Recognizing a mixed acidic and nonpolar surface on YbeY

A surface that sets carboxylates beside hydrocarbon poses a chemical problem. Nonpolar groups favor being covered, while charged groups resist losing their water unless a polar partner replaces it. The endoribonuclease YbeY from the Patescibacteria group presents such a surface, here to a helical minibinder of 63 residues. The structures and binding effects described are plausible, but all are computed predictions rather than measurements.

Target sequence: MLSFEVVSSLPSSLTSSDLDRLAEVVFKAVKMPKLSTVSLTFVSESRMQEINQAQRGKDRPTDVLSFATAEEMRLSTPTSSPTDLGDIFMCPVYARREAKRRGIDDREELLRLLVHGILHLQGYDHVTLEEESEMFGLQERLLERILKRTSRAASKNA

Starting binder: NNPAEMMIAVRKAREMIGYIKKHGATEKQRRVLEKLIAILEKYADDPEVAETIRQAREVLRSN

Computed backbone of the complex, before any changes:
């Protein structure tokens, strides 16, 4: 089971139901401890700019940054205590602006970035072009499954 | 100065403090909280961080 600990308010385009569905889809496809948590913090552009400057030396905001919990800081559970996989910081204002420029739905883009962040926490990386292609392929496959479930209420053919 | 490190450590410490108050601490949980305190001390000029450190040390002494 994968769950989110949301440290801030959700952006208006996401619901807790969206996070639950995303967690279910990702947990079935990505190897992780059977009780896992990810912390999710939505931040302003100015806060993300500060984080990005400190982490990557870039004095500008970005859409998402992930910080895996170091192995020595991960708790080996008693069976009832979740494993903290790490933190995802997301800037919904920046992400929405970039999605709009590219004609991508806001909700779809936030869900994509969240899948992306979880894959990074679980050791998918961009070191080689082959690794990047594998990660991107998995990301888009998972996103398709998530969107298919979240659009169930609109399944009627017009 | 690393805002993500500070924010992550505050979050983790607060969650651990709450858990320990409710359930007590395992030896590993004590070690993890001690490591979080060490990280937080780099940011102790922030009053929120200083309060978090104080509370963390209190639960380690009483558990």
């Amino acid at each position: 089971m994968l769950s989110f600990e949301v440290v801030s308010s959700l952006p208006s385009s996401l619901t807790s139901s969206d996070l639950d569905r995303l967690a279910e889809v990702v947990f079935k496809a990505v190897k992780m401890p059977k009780l896992s948590t990810v912390s999710l913090t939505f931040v302003s552009e100015s806060r993300m700019q500060e984080i990005n400057q400190a982490q990557r030396g870039k004095d500008r905001p970005t859409d998402v940054l992930s910080f895996a919990t170091a192995e020595e800081m991960r708790l080996s559970t008693p069976t009832s205590s979740p494993t903290d996989l790490g933190d995802i910081f997301m800037c919904p204002v920046y992400a929405r602006r970039e999605a709009k420029r590219r004609g991508i739905d806001d909700r779809e883009e936030l869900l994509r970035l969240l899948v992306h962040g979880i894959l990074h926490l679980q050791g998918y990386d961009h070191v080689t072009l082959e690794e990047e292609s594998e990660m991107f392929g998995l990301q888009e496959r998972l996103l398709e499954r998530i969107l298919k479930r979240t659009s169930r209420a609109a399944s009627k053919n017009a | 100065n690393n805002p993500a490190e500070m924010m992550i450590a505050v979050r983790k410490a607060r969650e651990m403090i709450g858990y320990i108050k409710k359930h007590g601490a395992t030896e590993k949980q004590r070690r993890v909280l001690e490591k979080l305190i060490a990280i937080l001390e780099k940011y102790a000029d922030d009053p929120e961080v200083a309060e978090t450190i104080r509370q963390a040390r209190e639960v380690l002494r009483s558990n």

In the starting model, the binder's first helix lies across the target's strands, near aromatic F67 and F89, acidic E5 and D87, and the loop residue D84. Its second helix meets target M73 and L75. Each design below is compared with the reference, the best design up to that point, and its swaps carry forward only if it becomes the new reference. Swaps are always in the binder, and target residues are identified as such.

1. A4F with R11N is predicted to diminish binding greatly, and yields no reliable model of the complex. In the reference, A4 nestles against target I51, F67 and F89, while R11 forms salt bridges with target D84 and D87 and a hydrogen bond to S39. Phenylalanine may crowd the first site, and asparagine lacks the charge and reach used at the second.

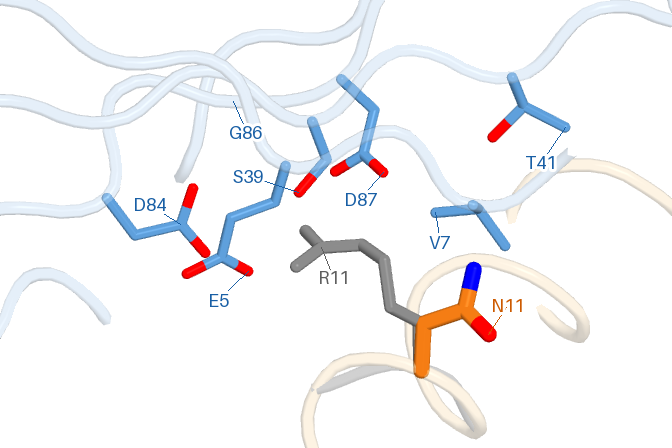
R11N overlaid on the reference pose near target S39, D84 and D87, with the old side chain gray, the new one orange and target residues blue. Throughout, dashed lines are the polar contacts of just the one model drawn; some don't hold up in repeat predictions, and the text doesn't count them.

2. With R11E and K28P, the modelled interaction gets much weaker, and the binder's placement is uncertain. Glutamate would face the target's D84 and D87 with a like charge. K28 only grazes target R74 and S76, but proline could disturb the second helix, so either swap may be responsible.

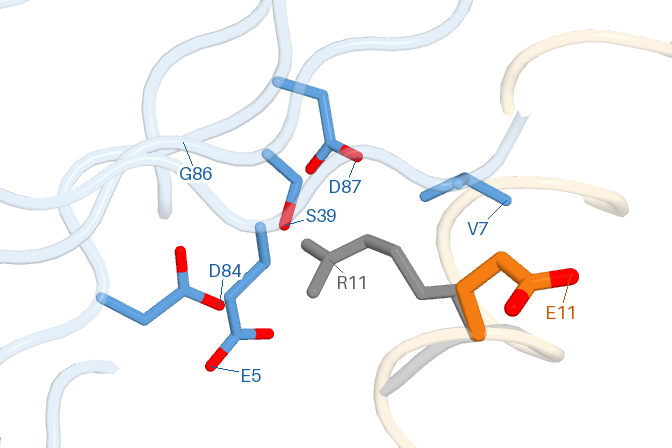
R11E overlaid on the reference pose, with target E5, S39, D84 and D87.

3. The pair I8L and K12L is predicted to be very harmful, leaving no dependable binding geometry. I8 normally rests on target F67, D87 and F89, and leucine distributes the same volume differently. At position 12, leucine can reproduce neither lysine's hydrogen bond to target T69 nor its salt bridge with D84.

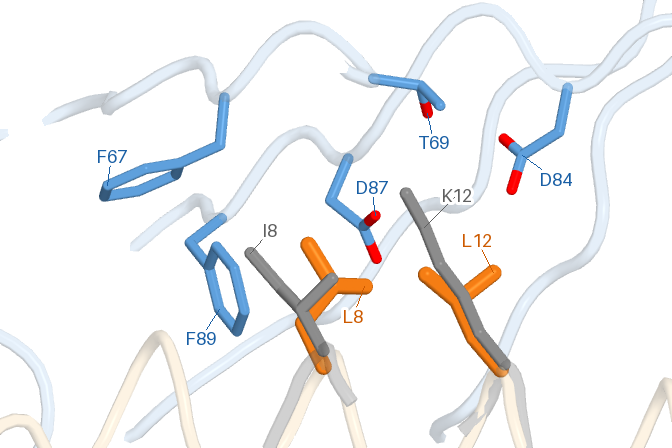
I8L and K12L overlaid on the reference pose, with target F67, T69, D84, D87 and F89.

4. Combining A4L and I8V is predicted to diminish binding sharply, again without a trustworthy complex. Both original residues touch target F67 and F89, from adjacent turns of the first helix. Enlarging one and trimming the other keeps the patch nonpolar, which suggests that its shape matters too.

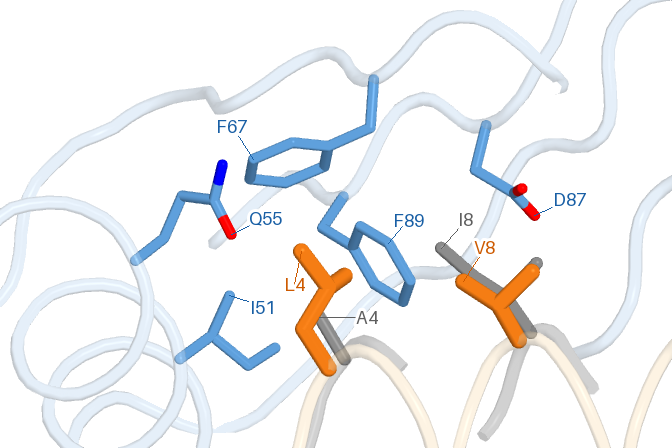
A4L and I8V beside target I51, F67 and F89.

5. E15K with Q55K is predicted to boost binding. E15 lay close to another carboxylate, target E5, and K15 turns that repulsion into a salt bridge. Position 55, in the third helix, has no lasting contact with the target before or after, so position 15 is the likelier source of the gain. This design becomes the reference.

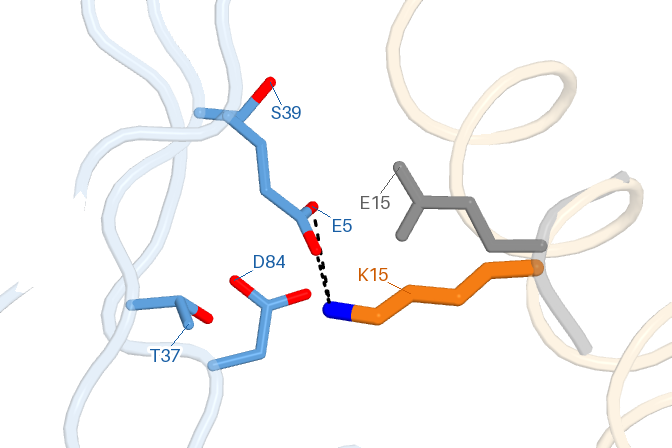
E15K beside target E5, S39 and D84.

6. The modelled interaction gets weaker with P3H and Y19L. P3, at the start of the first helix, leans on target E50, whereas histidine meets R47 instead. Y19 lies against target P78, but leucine only brushes L75 and S81. Losing the broad aromatic ring may loosen the hold on this loop, although the two effects cannot be separated.

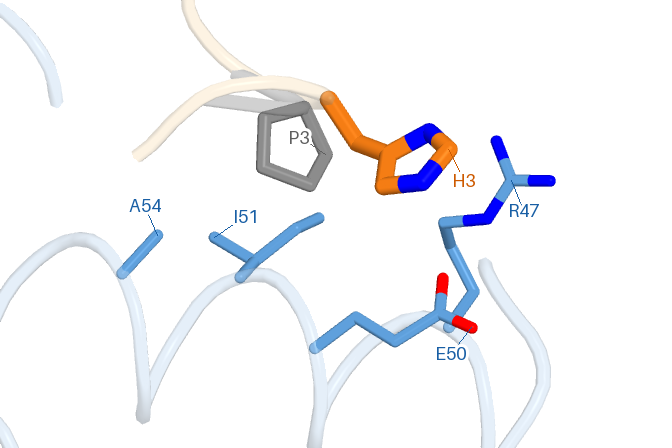
P3H beside target R47, E50 and I51.

7. Introducing K12Y and K15A is predicted to be very harmful, and the binder finds no well-defined position. The swaps remove the charges paired with target D84 and E5, respectively. Tyrosine can donate a hydrogen bond, but its neutral, bulky ring is probably a poor substitute for the flexible lysine beside target T69.

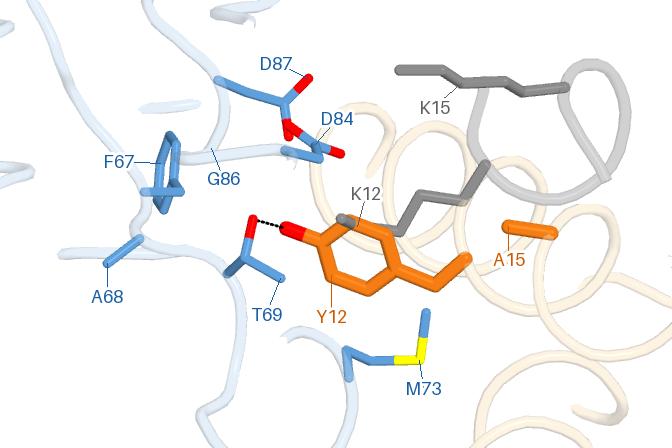
The K12Y and K15A design, with target F67, T69, D84 and D87.

8. Y19V with L36F is predicted to be harmless, leaving binding about the same. Valine gives up tyrosine's contact with target P78, while phenylalanine keeps leucine's contact with target M73. Nearby, R11 loses its salt bridge to target D84 and K12 gains one to D87. Positions 19 and 36 seem tolerant, unless their effects cancel. The reference is unchanged.

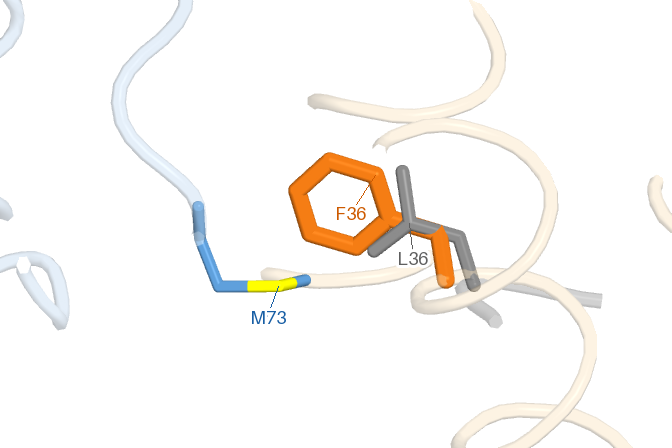
L36F beside target M73.

9. Together, R11S and K15Q are predicted to diminish binding. In this reference, R11 pairs with target E5 as well as D84 and D87; serine leaves them all and just grazes V7. Glutamine replaces the salt bridge to target E5 with a glancing contact. K12 picks up target D87, apparently without making good the loss.

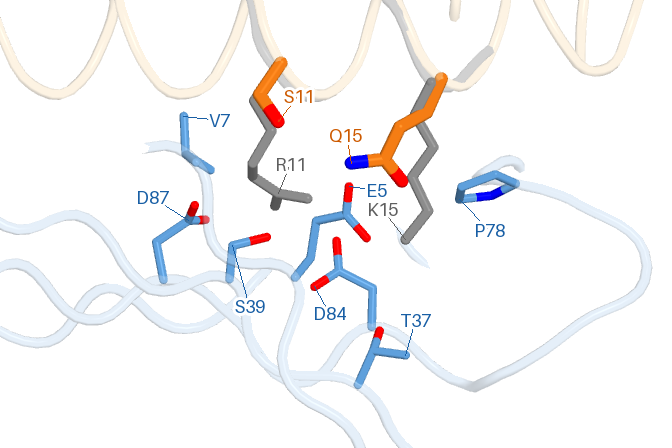
R11S and K15Q beside target E5, V7, S39, D84 and D87.

10. With N2G and R11M, the modelled interaction becomes much weaker and no convincing complex emerges. N2, ahead of the first helix, scarcely reaches target A54. Methionine offers much of arginine's length without its charged, hydrogen-bonding tip, so leaving the target's carboxylates unpartnered is the likelier cause.

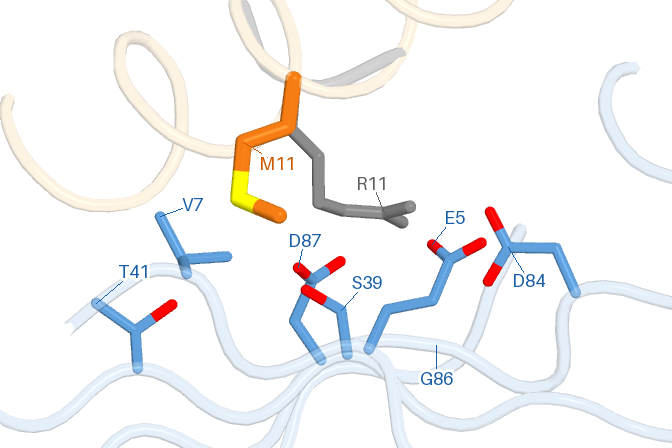
R11M overlaid on the reference pose, with target E5, S39, D84 and D87.

11. The pair V32I and V59A is predicted to be helpful. V32, in the second helix, touches target M73 in the reference, and isoleucine's extra carbon lets it cover L75 as well. Fuller nonpolar contact is a reasonable explanation. Position 59 stays off the interface, though it could act through the binder's fold. Both swaps enter the reference.

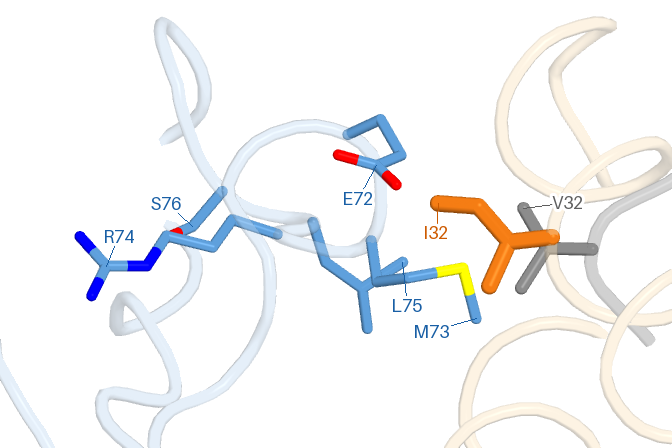
V32I beside target M73, R74 and L75.

12. The modelled interaction gets stronger with K15N and Q29A. Asparagine exchanges the salt bridge to target E5 for a hydrogen bond. Position 29 only skims target L75 in either form, but Y19 now settles against that leucine. The contacts do not reveal which swap helps, yet position 15 evidently can do without a positive charge, perhaps because R11 also pairs with target E5. This design is the new reference.

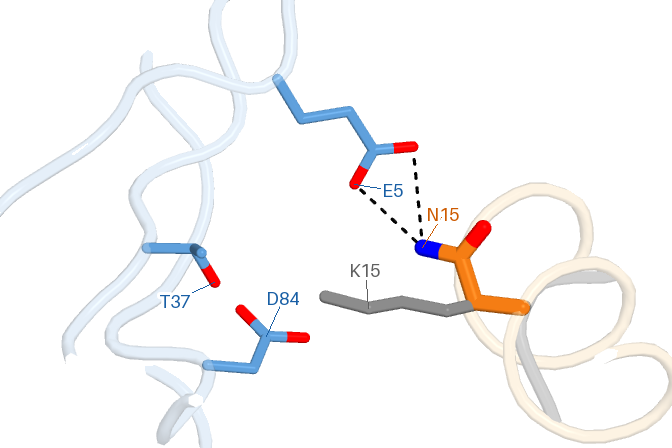
K15N beside target E5, T37 and D84.

13. I8R with R11V is predicted to diminish binding greatly. R8 keeps isoleucine's neighbors, adding a salt bridge to target D87 and a hydrogen bond to the backbone of target A68. V11, however, touches only target V7, abandoning arginine's polar network. An arginine placed one turn earlier does not appear to replace R11, even with K12 also reaching target D87.

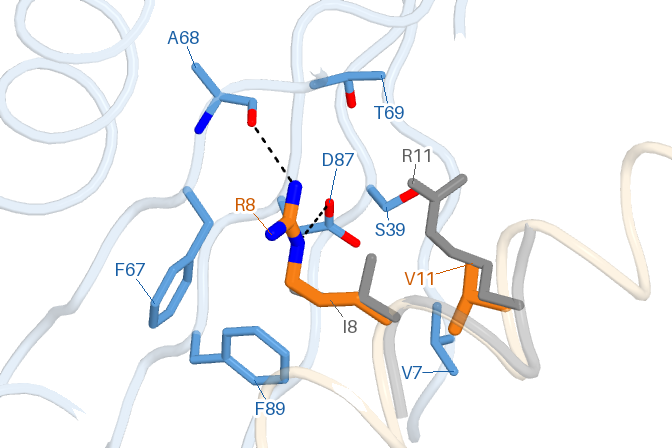
I8R and R11V beside target V7, S39, F67, A68, D87 and F89.

14. Pairing M7I with I8E is predicted to be very harmful, and the complex cannot be modelled reliably. M7 lies on target F89, where a branched, less flexible isoleucine may fit poorly. Glutamate at position 8 would bring a negative charge against the target's aromatic rings and D87, a probable double penalty of desolvation and repulsion.

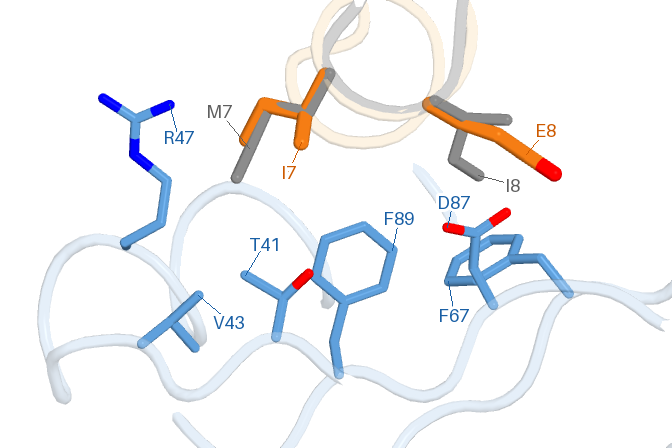
M7I and I8E overlaid on the reference pose, with target F67, D87 and F89.

15. With R11N and I32L, the modelled interaction gets far weaker. L32 retains the contacts with target M73 and L75. N11 touches target S39 and hydrogen-bonds to D87, but arginine's salt bridges are gone. A4 also loses target F89, and K35 loses M73. New contacts from K12 and H23 seem insufficient to offset these changes.

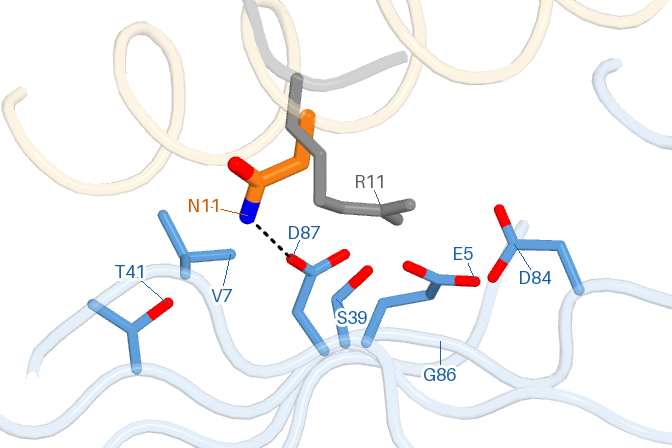
R11N beside target E5, S39, D84 and D87.

16. A29D with K35L is predicted to diminish binding severely. L35 no longer meets target M73, which lysine probably reaches with its long hydrocarbon stem. D29 grazes target P78 instead of L75. M16 and Y19 both lose target L75, and K28 trades its hydrogen bond to the backbone of target R74 for contact with S76. The pattern suggests a poorer fit along the whole loop.

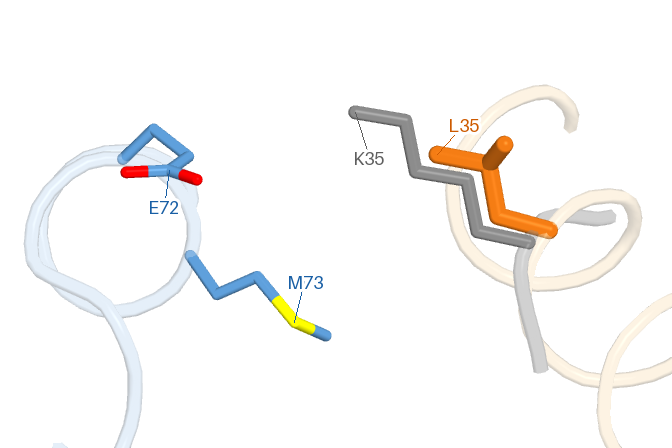
K35L beside target E72 and M73.

17. The combination of N2L and M7Q is predicted to be very harmful, with no settled placement of the binder. N2 has only a marginal contact with target A54. Glutamine at position 7 would set a polar amide where methionine covers target F89, which is the more obvious mismatch.

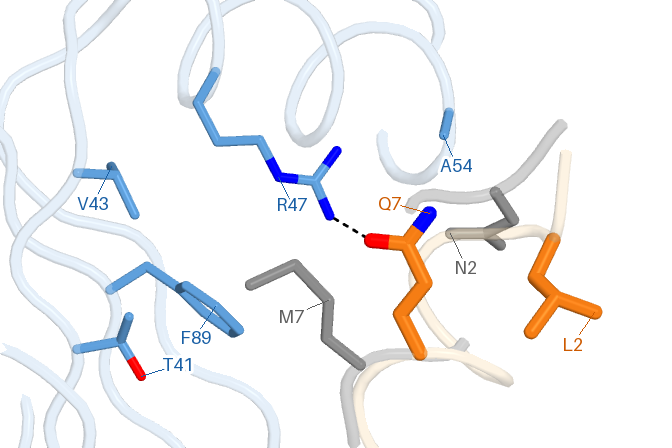
N2L and M7Q beside target V43, A54 and F89.

18. The modelled interaction gets much weaker with R11V and R31N. Position 31 has no persistent target contact in either form, while V11 again meets only target V7. A4 slips off target F89, and K28 loses its bond to the backbone of target R74. The absence of arginine at position 11 is the likeliest cause.

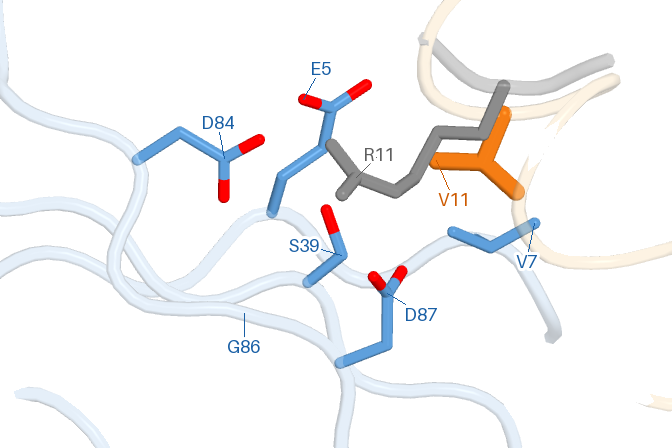
R11V beside target E5, V7, S39, D84 and D87.

The best design overall is design 12, which differs from the start by E15N, Q29A, V32I, Q55K and V59A. Its interface is modelled with confidence, and it is predicted to bind far more strongly than the starting binder.

Final binder: NNPAEMMIAVRKARNMIGYIKKHGATEKARRILEKLIAILEKYADDPEVAETIRKAREALRSN

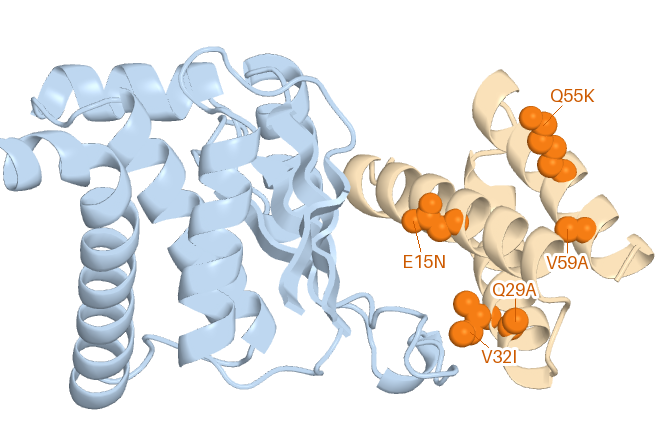
The final complex, with the target pale blue, the binder pale orange and side chains that differ from the start shown as orange spheres.

The predictions favor a first helix that gives each part of the site its own chemistry. Small A4, flexible M7 and branched I8 cover the nonpolar patch formed by target I51, F67 and F89. Beside them, R11 engages target E5, S39, D84 and D87, supported by K12 at target T69 and D84. Every design that replaces R11 is predicted to bind less well, though each also carries another swap. Position 15 suits a hydrogen-bond donor to target E5, such as asparagine or lysine.

Around target M73 and L75, the models favor nonpolar surface from M16, Y19, I32, L36 and the stem of K35, with K28 bonding to the target backbone. Positions 19 and 36 appear to allow some variation. The predictions argue against acidic side chains facing the target's carboxylates, bulk at position 4, polar replacements at 7 and 8, and loss of the positive charge at 11 or 12.